# A helical minibinder against ribosomal protein bL21

The starting design is a 72-residue minibinder that lays two helices against large ribosomal subunit protein bL21.

Target sequence: MHKMYAIIVTGGKQYKVEAGKSIFVEKLDVKAGDKVTFDKVVFVGGDDVKIGQPYVDGASVEATVEKQGKDKKVVTFKYKPKKHTHTKQGHRQPYTKLTVDKINA

Starting design: SLDEAIEQLAQILRILLEEGEPSPNFIRVLRQIAEMLEKLLKKGEDPERIRRIAEEALREARIFIERMEAAQ

Predicted complex (target, then binder):
């Protein structure tokens, strides 16, 4: 269980990443197929560990944009819809789906 | 800033604990981050929100570490 992983910051949020896996981040202004490099790496884990102060010098994460999309908000259980005709209203949160290609550390 | 460093370490702890890997190396890493976080909390007057976030992360880390060491 020594596969390298990293924690990156983008859009003010932190994400754990591993090569070959996908993540959903705050929407970026990119197109499907674009290459993205994240240089705000706060942590690298695996066999060896690097902790950023605030970022790990020389570390980066390369990813490929898979798609843009929106999440659907879940209606809370407190407002169980009755049999009335209700229009479901949720604020979809825009996201960018990325496939992590590699972690440089 | 000190507040940003505290939040960063606390968030790192929480992310790692979500997918915990019970190995001696992982436990050592958790201890290292927890110790860094505790030291930062002693240095300053943190906003209540930041302190609460950090203390919760530390509590979760201690519970995880204790469980793993008890199982060895």
């Amino acid at each position: 269980m020594h596969k390298m992983y990293a924690i990156i910051v983008t859009g003010g949020k932190q994400y754990k990443v591993e090569a070959g896996k996908s993540i959903f981040v705050e929407k970026l202004d990119v197109k499907a197929g674009d290459k993205v490099t994240f240089d705000k790496v706060v942590f690298v884990g695996g066999d060896d560990v690097k902790i950023g102060q605030p970022y790990v010098d020389g570390a980066s994460v390369e990813a490929t944009v898979e798609k843009q999309g929106k999440d659907k908000k879940v209606v809370t259980f407190k407002y169980k819809p009755k049999k009335h005709t209700h229009t479901k209203q949720g604020h979809r949160q825009p996201y960018t789906k990325l496939t992590v290609d590699k972690i440089n550390a | 800033s000190l507040d940003e460093a505290i939040e960063q370490l606390a968030q790192i702890l929480r992310i790692l604990l979500e997918e915990g890997e019970p190995s001696p190396n992982f436990i050592r890493v958790l201890r290292q981050i927890a110790e860094m976080l505790e030291k930062l909390l002693k240095k300053g007057e943190d906003p209540e929100r930041i302190r609460r976030i950090a203390e919760e992360a530390l509590r979760e880390a201690r519970i995880f570490i204790e469980r793993m060491e008890a199982a060895q």

Helix 1 crosses the target's strands, with binder Ile12, Ile15 and Leu16 covering a patch formed by target Tyr5, Ile7, Val42 and Phe43. Nearby, binder Glu19 forms a salt bridge with target Lys16. Helix 2 meets target Phe43 and the loop that follows it. All structures and binding effects described here are computed predictions, with no experimental measurement behind them.

## Helix 2 along the target loop

The first variant is Val29Ile + Met36Ile. In helix 2, Val29 rests on target Phe43 and Val49, and Met36 on target Ile51. The pair is predicted to stabilize the complex and becomes the current lead. Ile29 keeps only target Val49, Ile36 grazes target Ile51, and binder Leu16 gains target Ile7. These contacts do not readily explain the improvement.

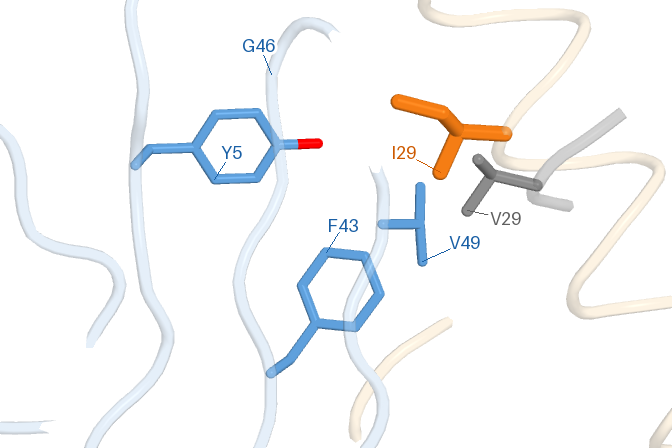
Val29Ile near target Phe43 and Val49, with the old side chain in gray, the new one in orange and target residues in blue. These views use one predicted model apiece and draw its polar contacts as dashes; the description keeps to bonds found in a majority of the models.

## The Pro54 edge and the central patch

Gln8Asn + Leu40Asn alters both helices. Gln8 lies against target Val42 and Pro54 and hydrogen-bonds to the backbone of target Gly52 and Pro54, while Leu40 has no lasting partner. Predicted affinity is lower, so the lead stands. The shorter Asn8 gives up the Gly52 bond and the Pro54 packing, and Asn40 only brushes target Gln53. These and other losses may outweigh gains such as binder Glu4 reaching target Pro54 and Tyr55.

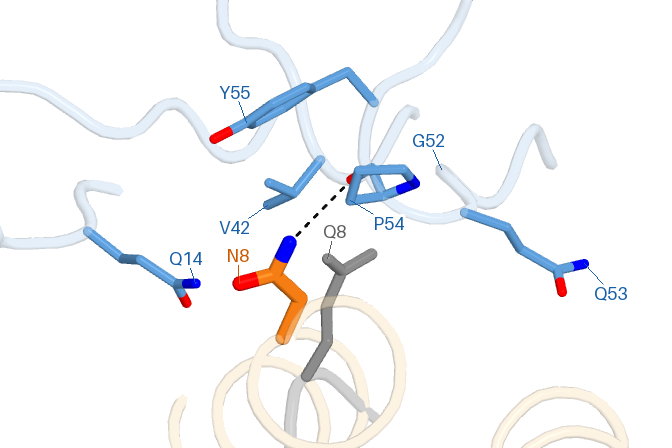
Gln8Asn beside target Val42, Gly52 and Pro54.

Gln8Asn + Gln11Gly + Leu16Phe repeats the substitution at the target's Pro54 edge, removes a side chain that hydrogen-bonds to target Gln14, and enlarges the residue covering target Tyr5, Ile7 and Phe43. This variant has higher predicted affinity, and all three substitutions are carried forward. The binder shifts: its Asn8 backbone bonds to target Gln14, its Ala5 meets target Gln53 and Pro54, and helix 2 loses bonds to the target's loop backbone. Phe16 keeps the leucine's partners. Glycine may let helix 1 approach more closely, and a ring may suit the aromatic patch, but their effects cannot be separated.

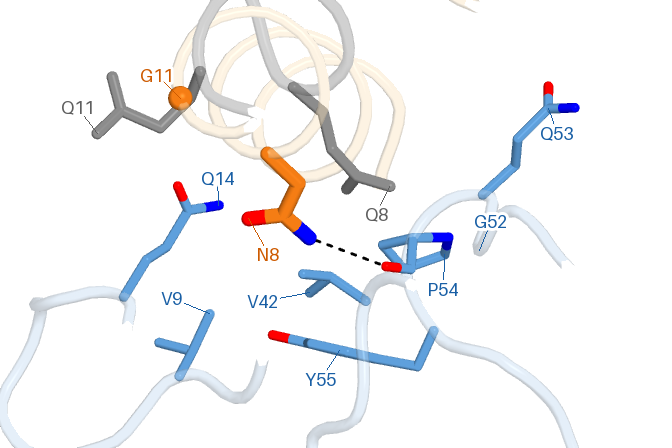
Gln8Asn and Gln11Gly near target Gln14, Val42 and Pro54.

Ala5Ser + Asn8Ser + Leu9Phe remodels early helix 1, where Ala5 sits on target Gln53 and Pro54, Asn8 links target Gln14, Val42 and Pro54, and Leu9 skims target Ile51 and Gly52. It is predicted to destabilize the complex greatly. Phe9 presses against both of the leucine's neighbors, but the serines hardly reach the target and binder Ile12 loses target Phe43. The added packing probably cannot replace the hydrogen bonds lost at position 8.

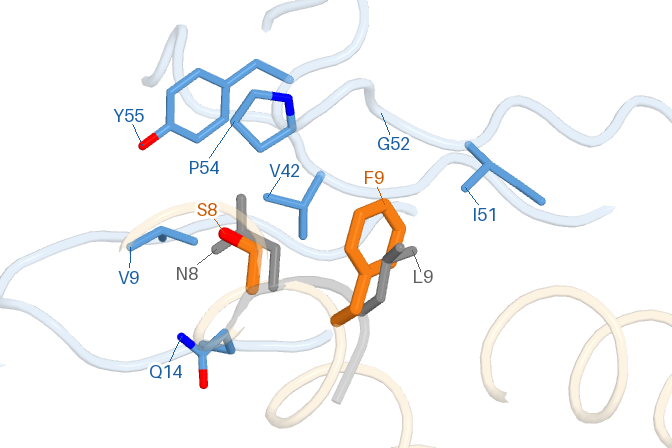
Asn8Ser and Leu9Phe near target Val42, Ile51, Gly52 and Pro54.

Asn25Leu + Leu40Met changes the ends of helix 2, where Asn25 now lacks a steady partner and Leu40 lightly touches target Gln53. Predicted affinity is essentially unchanged, and the lead is retained. Leu25 grazes target His2, while Met40 packs against target Gln53 as binder Ile36 leaves it, perhaps an even trade.

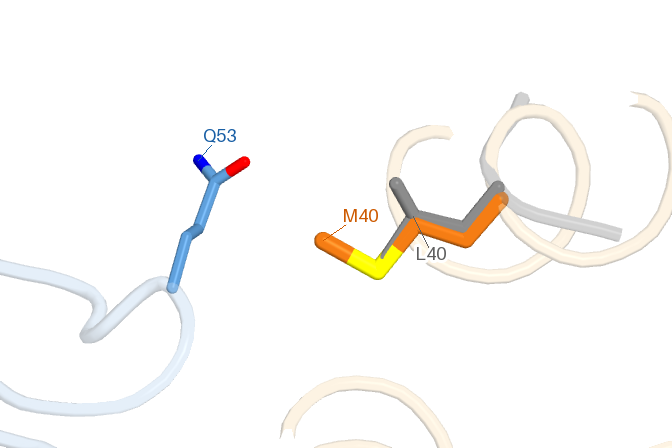
Leu40Met beside target Gln53.

## Around Ile7 and Phe43

In Gly11Leu + Phe16Val + Leu40Ile, the residues replaced are the glycine next to target Gln14, the ring on target Tyr5, Ile7 and Phe43, and the leucine near target Gln53. Predicted affinity falls sharply, and no reliable binding arrangement emerges. Valine may be too small to cover the patch, and Leu11 may crowd the shifted helix.

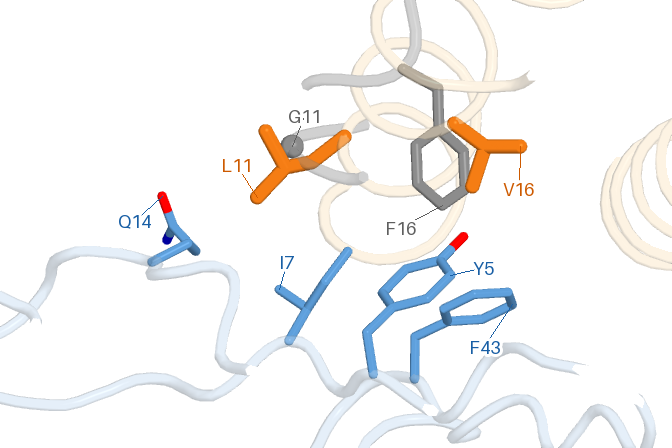
Phe16Val and Gly11Leu near target Tyr5, Ile7, Gln14 and Phe43.

Ile15Val + Ile29Arg shortens a side chain resting on target Ile7 and puts a charge where Ile29 meets target Phe43 and Val49. The combination is predicted to destabilize the complex severely. Val15 still reaches target Ile7, but Arg29 holds only target Val49. A charge beside this nonpolar surface is a plausible cause, as is thinner packing at position 15.

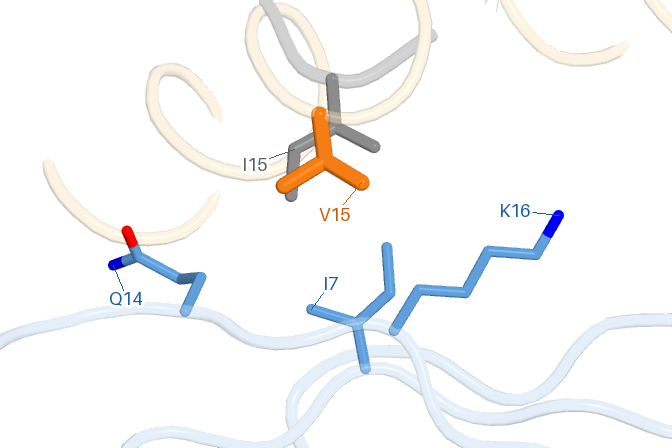
Ile15Val near target Ile7, Gln14 and Lys16.

Phe16Tyr + Ile33Met replaces two neighbors of target Phe43, of which Phe16 also covers target Tyr5 and Ile7. Predicted affinity is far lower. Although Met33 adds target Ile51, Tyr16 retains only target Tyr5, and binder Ile29 loses target Phe43. The hydroxyl may be hard to bury, drawing the ring off the patch.

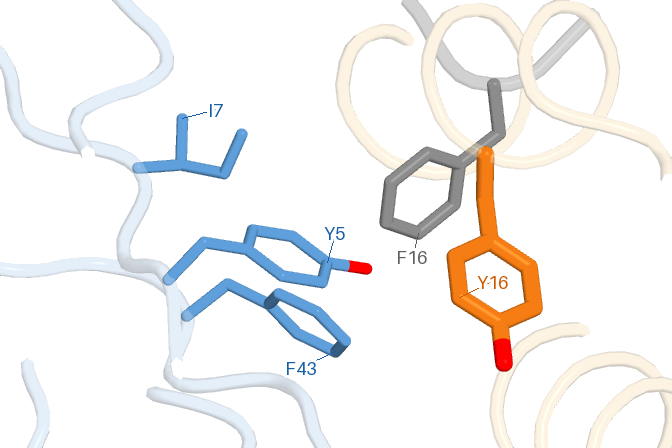
Phe16Tyr near target Tyr5, Ile7 and Phe43.

Asn8His + Ile12Ser + Ile29Leu involves the asparagine bonded to the target's Pro54 backbone, the central isoleucine on target Ile7, Val42 and Phe43, and the isoleucine on target Phe43 and Val49. A large drop in predicted affinity follows, with the binder's position left uncertain. Serine probably leaves the hydrophobic center poorly covered, though the other substitutions may contribute.

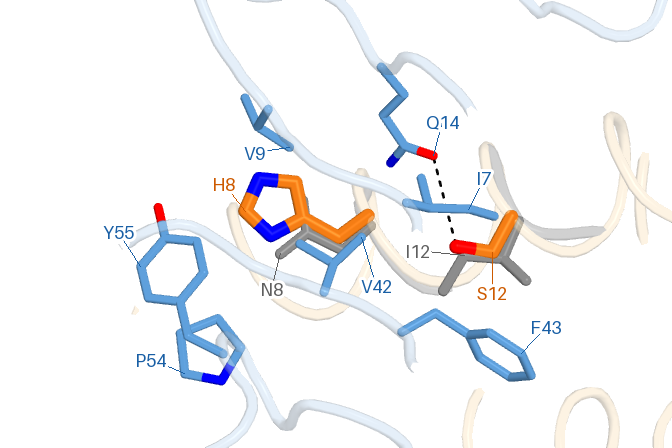
Asn8His and Ile12Ser near target Ile7, Val42, Phe43 and Pro54.

## The rim and the center

Glu4Ile + Leu40Asn lies at the rim. Glu4 rests on target Pro54 and hydrogen-bonds to target Tyr55, while Leu40 just reaches target Gln53. The variant is predicted to stabilize the complex and takes over as the current lead. Ile4 keeps the proline contact without the hydrogen bond, and Asn40 remains marginal. A nonpolar side chain may suit the proline ring better. Both Leu40Asn and Gln8Asn are now in the lead despite faring poorly as an earlier pair, which suggests that context matters.

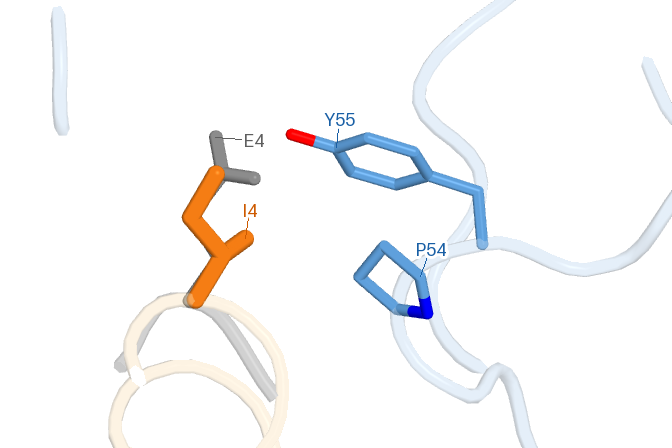
Glu4Ile beside target Pro54 and Tyr55.

Ile12Asn + Asn40Pro replaces the central contact with target Ile7, Val42 and Phe43, along with a faint one to target Gln53. Predicted affinity is much lower, and the binder cannot be placed with confidence. Burying an amide against nonpolar groups is likely costly, and proline may distort helix 2.

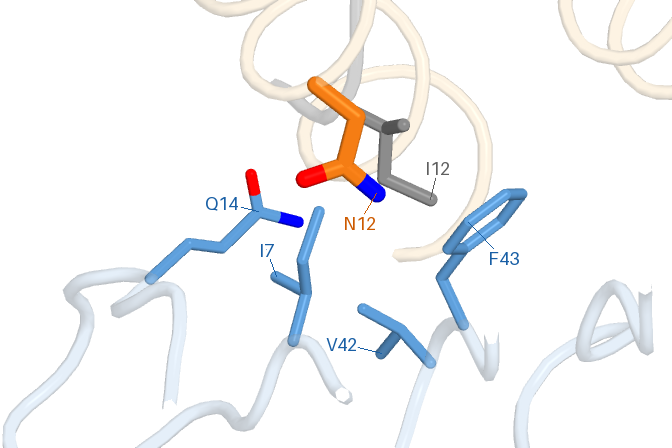
Ile12Asn near target Ile7, Val42 and Phe43, with the variant laid onto the earlier design's pose.

Ser1Glu + Ile12Ala + Ile15Tyr changes the terminal residue skimming target Pro54, the same central isoleucine, and its neighbor on target Ile7 and Gln14. The set is predicted to destabilize the complex strongly, leaving no dependable pose. Alanine could open a cavity, while tyrosine could be too bulky alongside it.

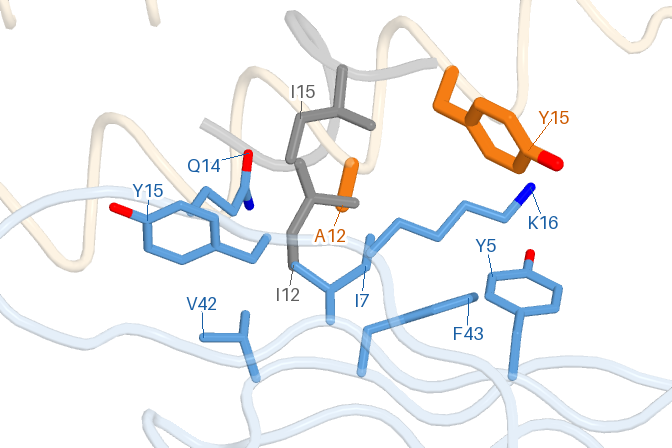
Ile12Ala and Ile15Tyr near target Ile7, Gln14, Val42 and Phe43.

In Ser1Gly + Ile33Lys + Asn40Met, the outer residues lie loosely by target Pro54 and Gln53, whereas Ile33 sits on target Phe43. Predicted affinity drops steeply, and the docking is unresolved. Lysine is the likeliest cause, since it brings a charge to a hydrophobic contact and methionine at position 40 was tolerated earlier.

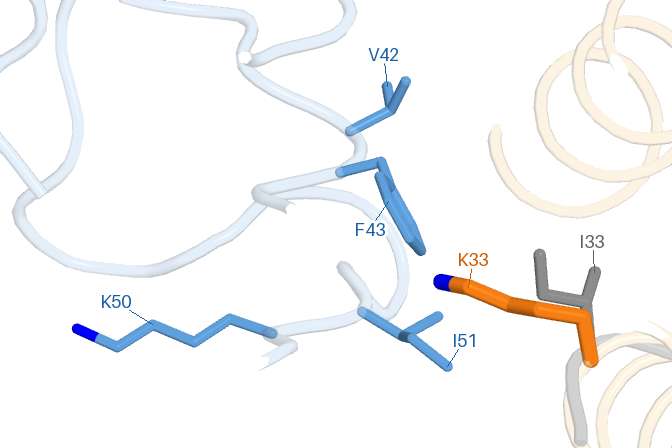
Ile33Lys near target Phe43 and Ile51, with the variant laid onto the earlier design's pose.

Gly11Asn + Phe16Tyr adds a side chain next to target Gln14 and a hydroxyl to the ring on target Tyr5, Ile7 and Phe43. Here predicted affinity is far below the lead's, with no trustworthy pose. Both Tyr16 variants fare badly, pointing to the hydroxyl, although Asn11 may also obstruct close approach.

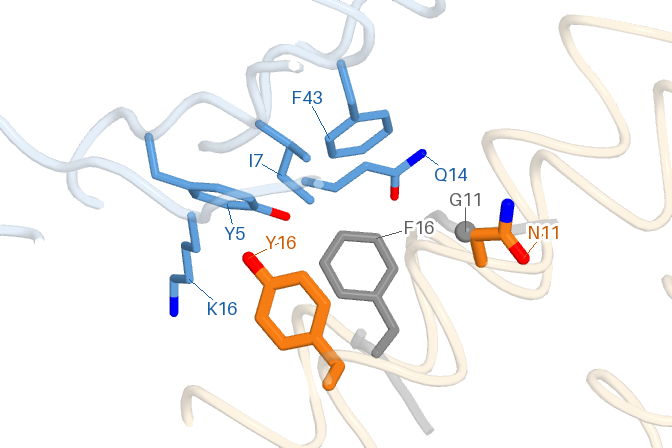
Phe16Tyr and Gly11Asn near target Tyr5, Ile7, Gln14 and Phe43.

## The strand face and the His2 edge

Ile4Gly + Ile12Glu replaces one isoleucine on target Pro54 and another on target Ile7, Val42 and Phe43. It is predicted to destabilize the complex heavily, and no convincing arrangement is found. Glutamate would probably bury an unpaired charge, while glycine removes the side chain that covered the proline.

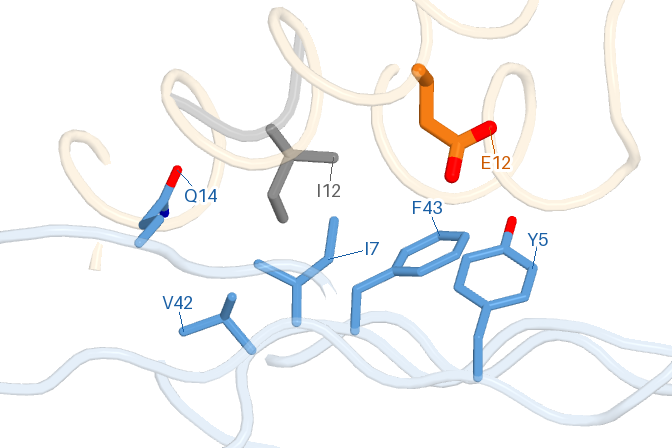
Ile12Glu near target Ile7, Val42 and Phe43, with the variant laid onto the earlier design's pose.

Asn8Asp + Leu9Val + Ile12Val makes modest chemical changes to the residues bonding to target Pro54, skimming target Ile51 and Gly52, and filling the central patch. Predicted affinity is much lower, and the pose is indeterminate. Aspartate lacks the amide that presumably donates a hydrogen bond to the target backbone, and the valines may underfill the interface.

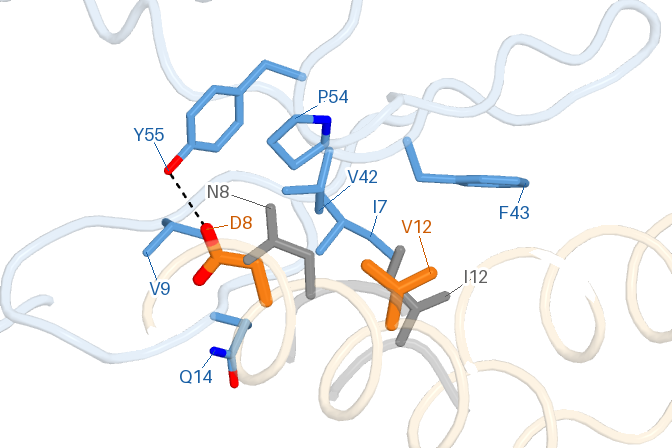
Asn8Asp and Ile12Val near target Ile7, Val42, Phe43 and Pro54.

Ile15Met + Asn25Arg lengthens two side chains: Ile15 lies on target Ile7 and Gln14, and Asn25 scarcely meets target His2. Predicted affinity is higher, making this the current lead. Met15 keeps both partners and extends to target Tyr15. Arg25 packs against target His2 and hydrogen-bonds to it and to the backbone of target Gly46. Longer reach plausibly helps at both sites, though neither substitution is tested alone.

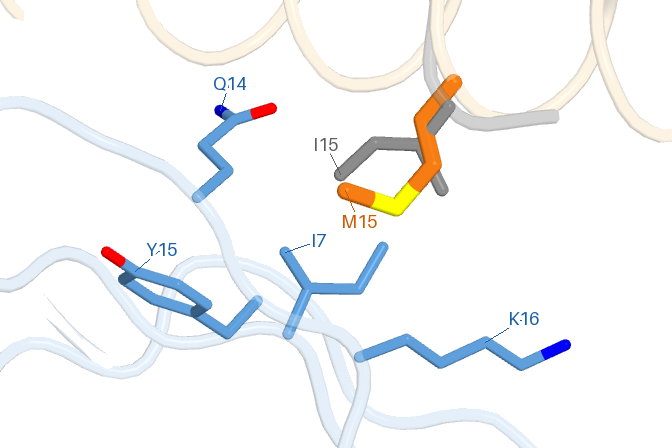
Ile15Met near target Ile7, Gln14, Tyr15 and Lys16.

## The complete interface

That variant is the best overall, with a confidently modelled interface and far higher predicted affinity than the start. It carries Glu4Ile + Gln8Asn + Gln11Gly + Ile15Met + Leu16Phe + Asn25Arg + Val29Ile + Met36Ile + Leu40Asn.

Final design: SLDIAIENLAGILRMFLEEGEPSPRFIRILRQIAEILEKNLKKGEDPERIRRIAEEALREARIFIERMEAAQ

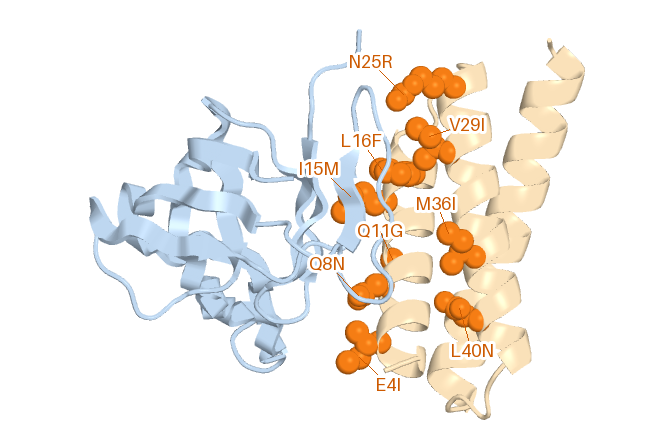
The whole final complex, with the target in pale blue, the binder in pale orange and side chains that differ from the start as orange spheres.

The predictions favor a closely fitted nonpolar center over target Tyr5, Ile7, Val42 and Phe43. The binder supplies it with isoleucine at 12, a long, flexible methionine at 15 and phenylalanine at 16. Isoleucines at 29, 33 and 36 extend the cover toward target Val49 and Ile51, and binder Ile4 and Ala5 meet target Pro54.

Polar groups are favored around this center: binder Asn8 for the target's Pro54 backbone, binder Glu19 for target Lys16, and binder Arg25 for target His2 and Gly46. Glycine at 11 appears to suit the shifted helix, while position 40 seems fairly permissive.

Since substitutions always come in groups, individual preferences remain inferences. On that basis, the predictions argue against smaller or polar residues at binder position 12, valine or tyrosine at 16, serine, histidine or aspartate at 8, added bulk at 11, and positive charges at 29 or 33.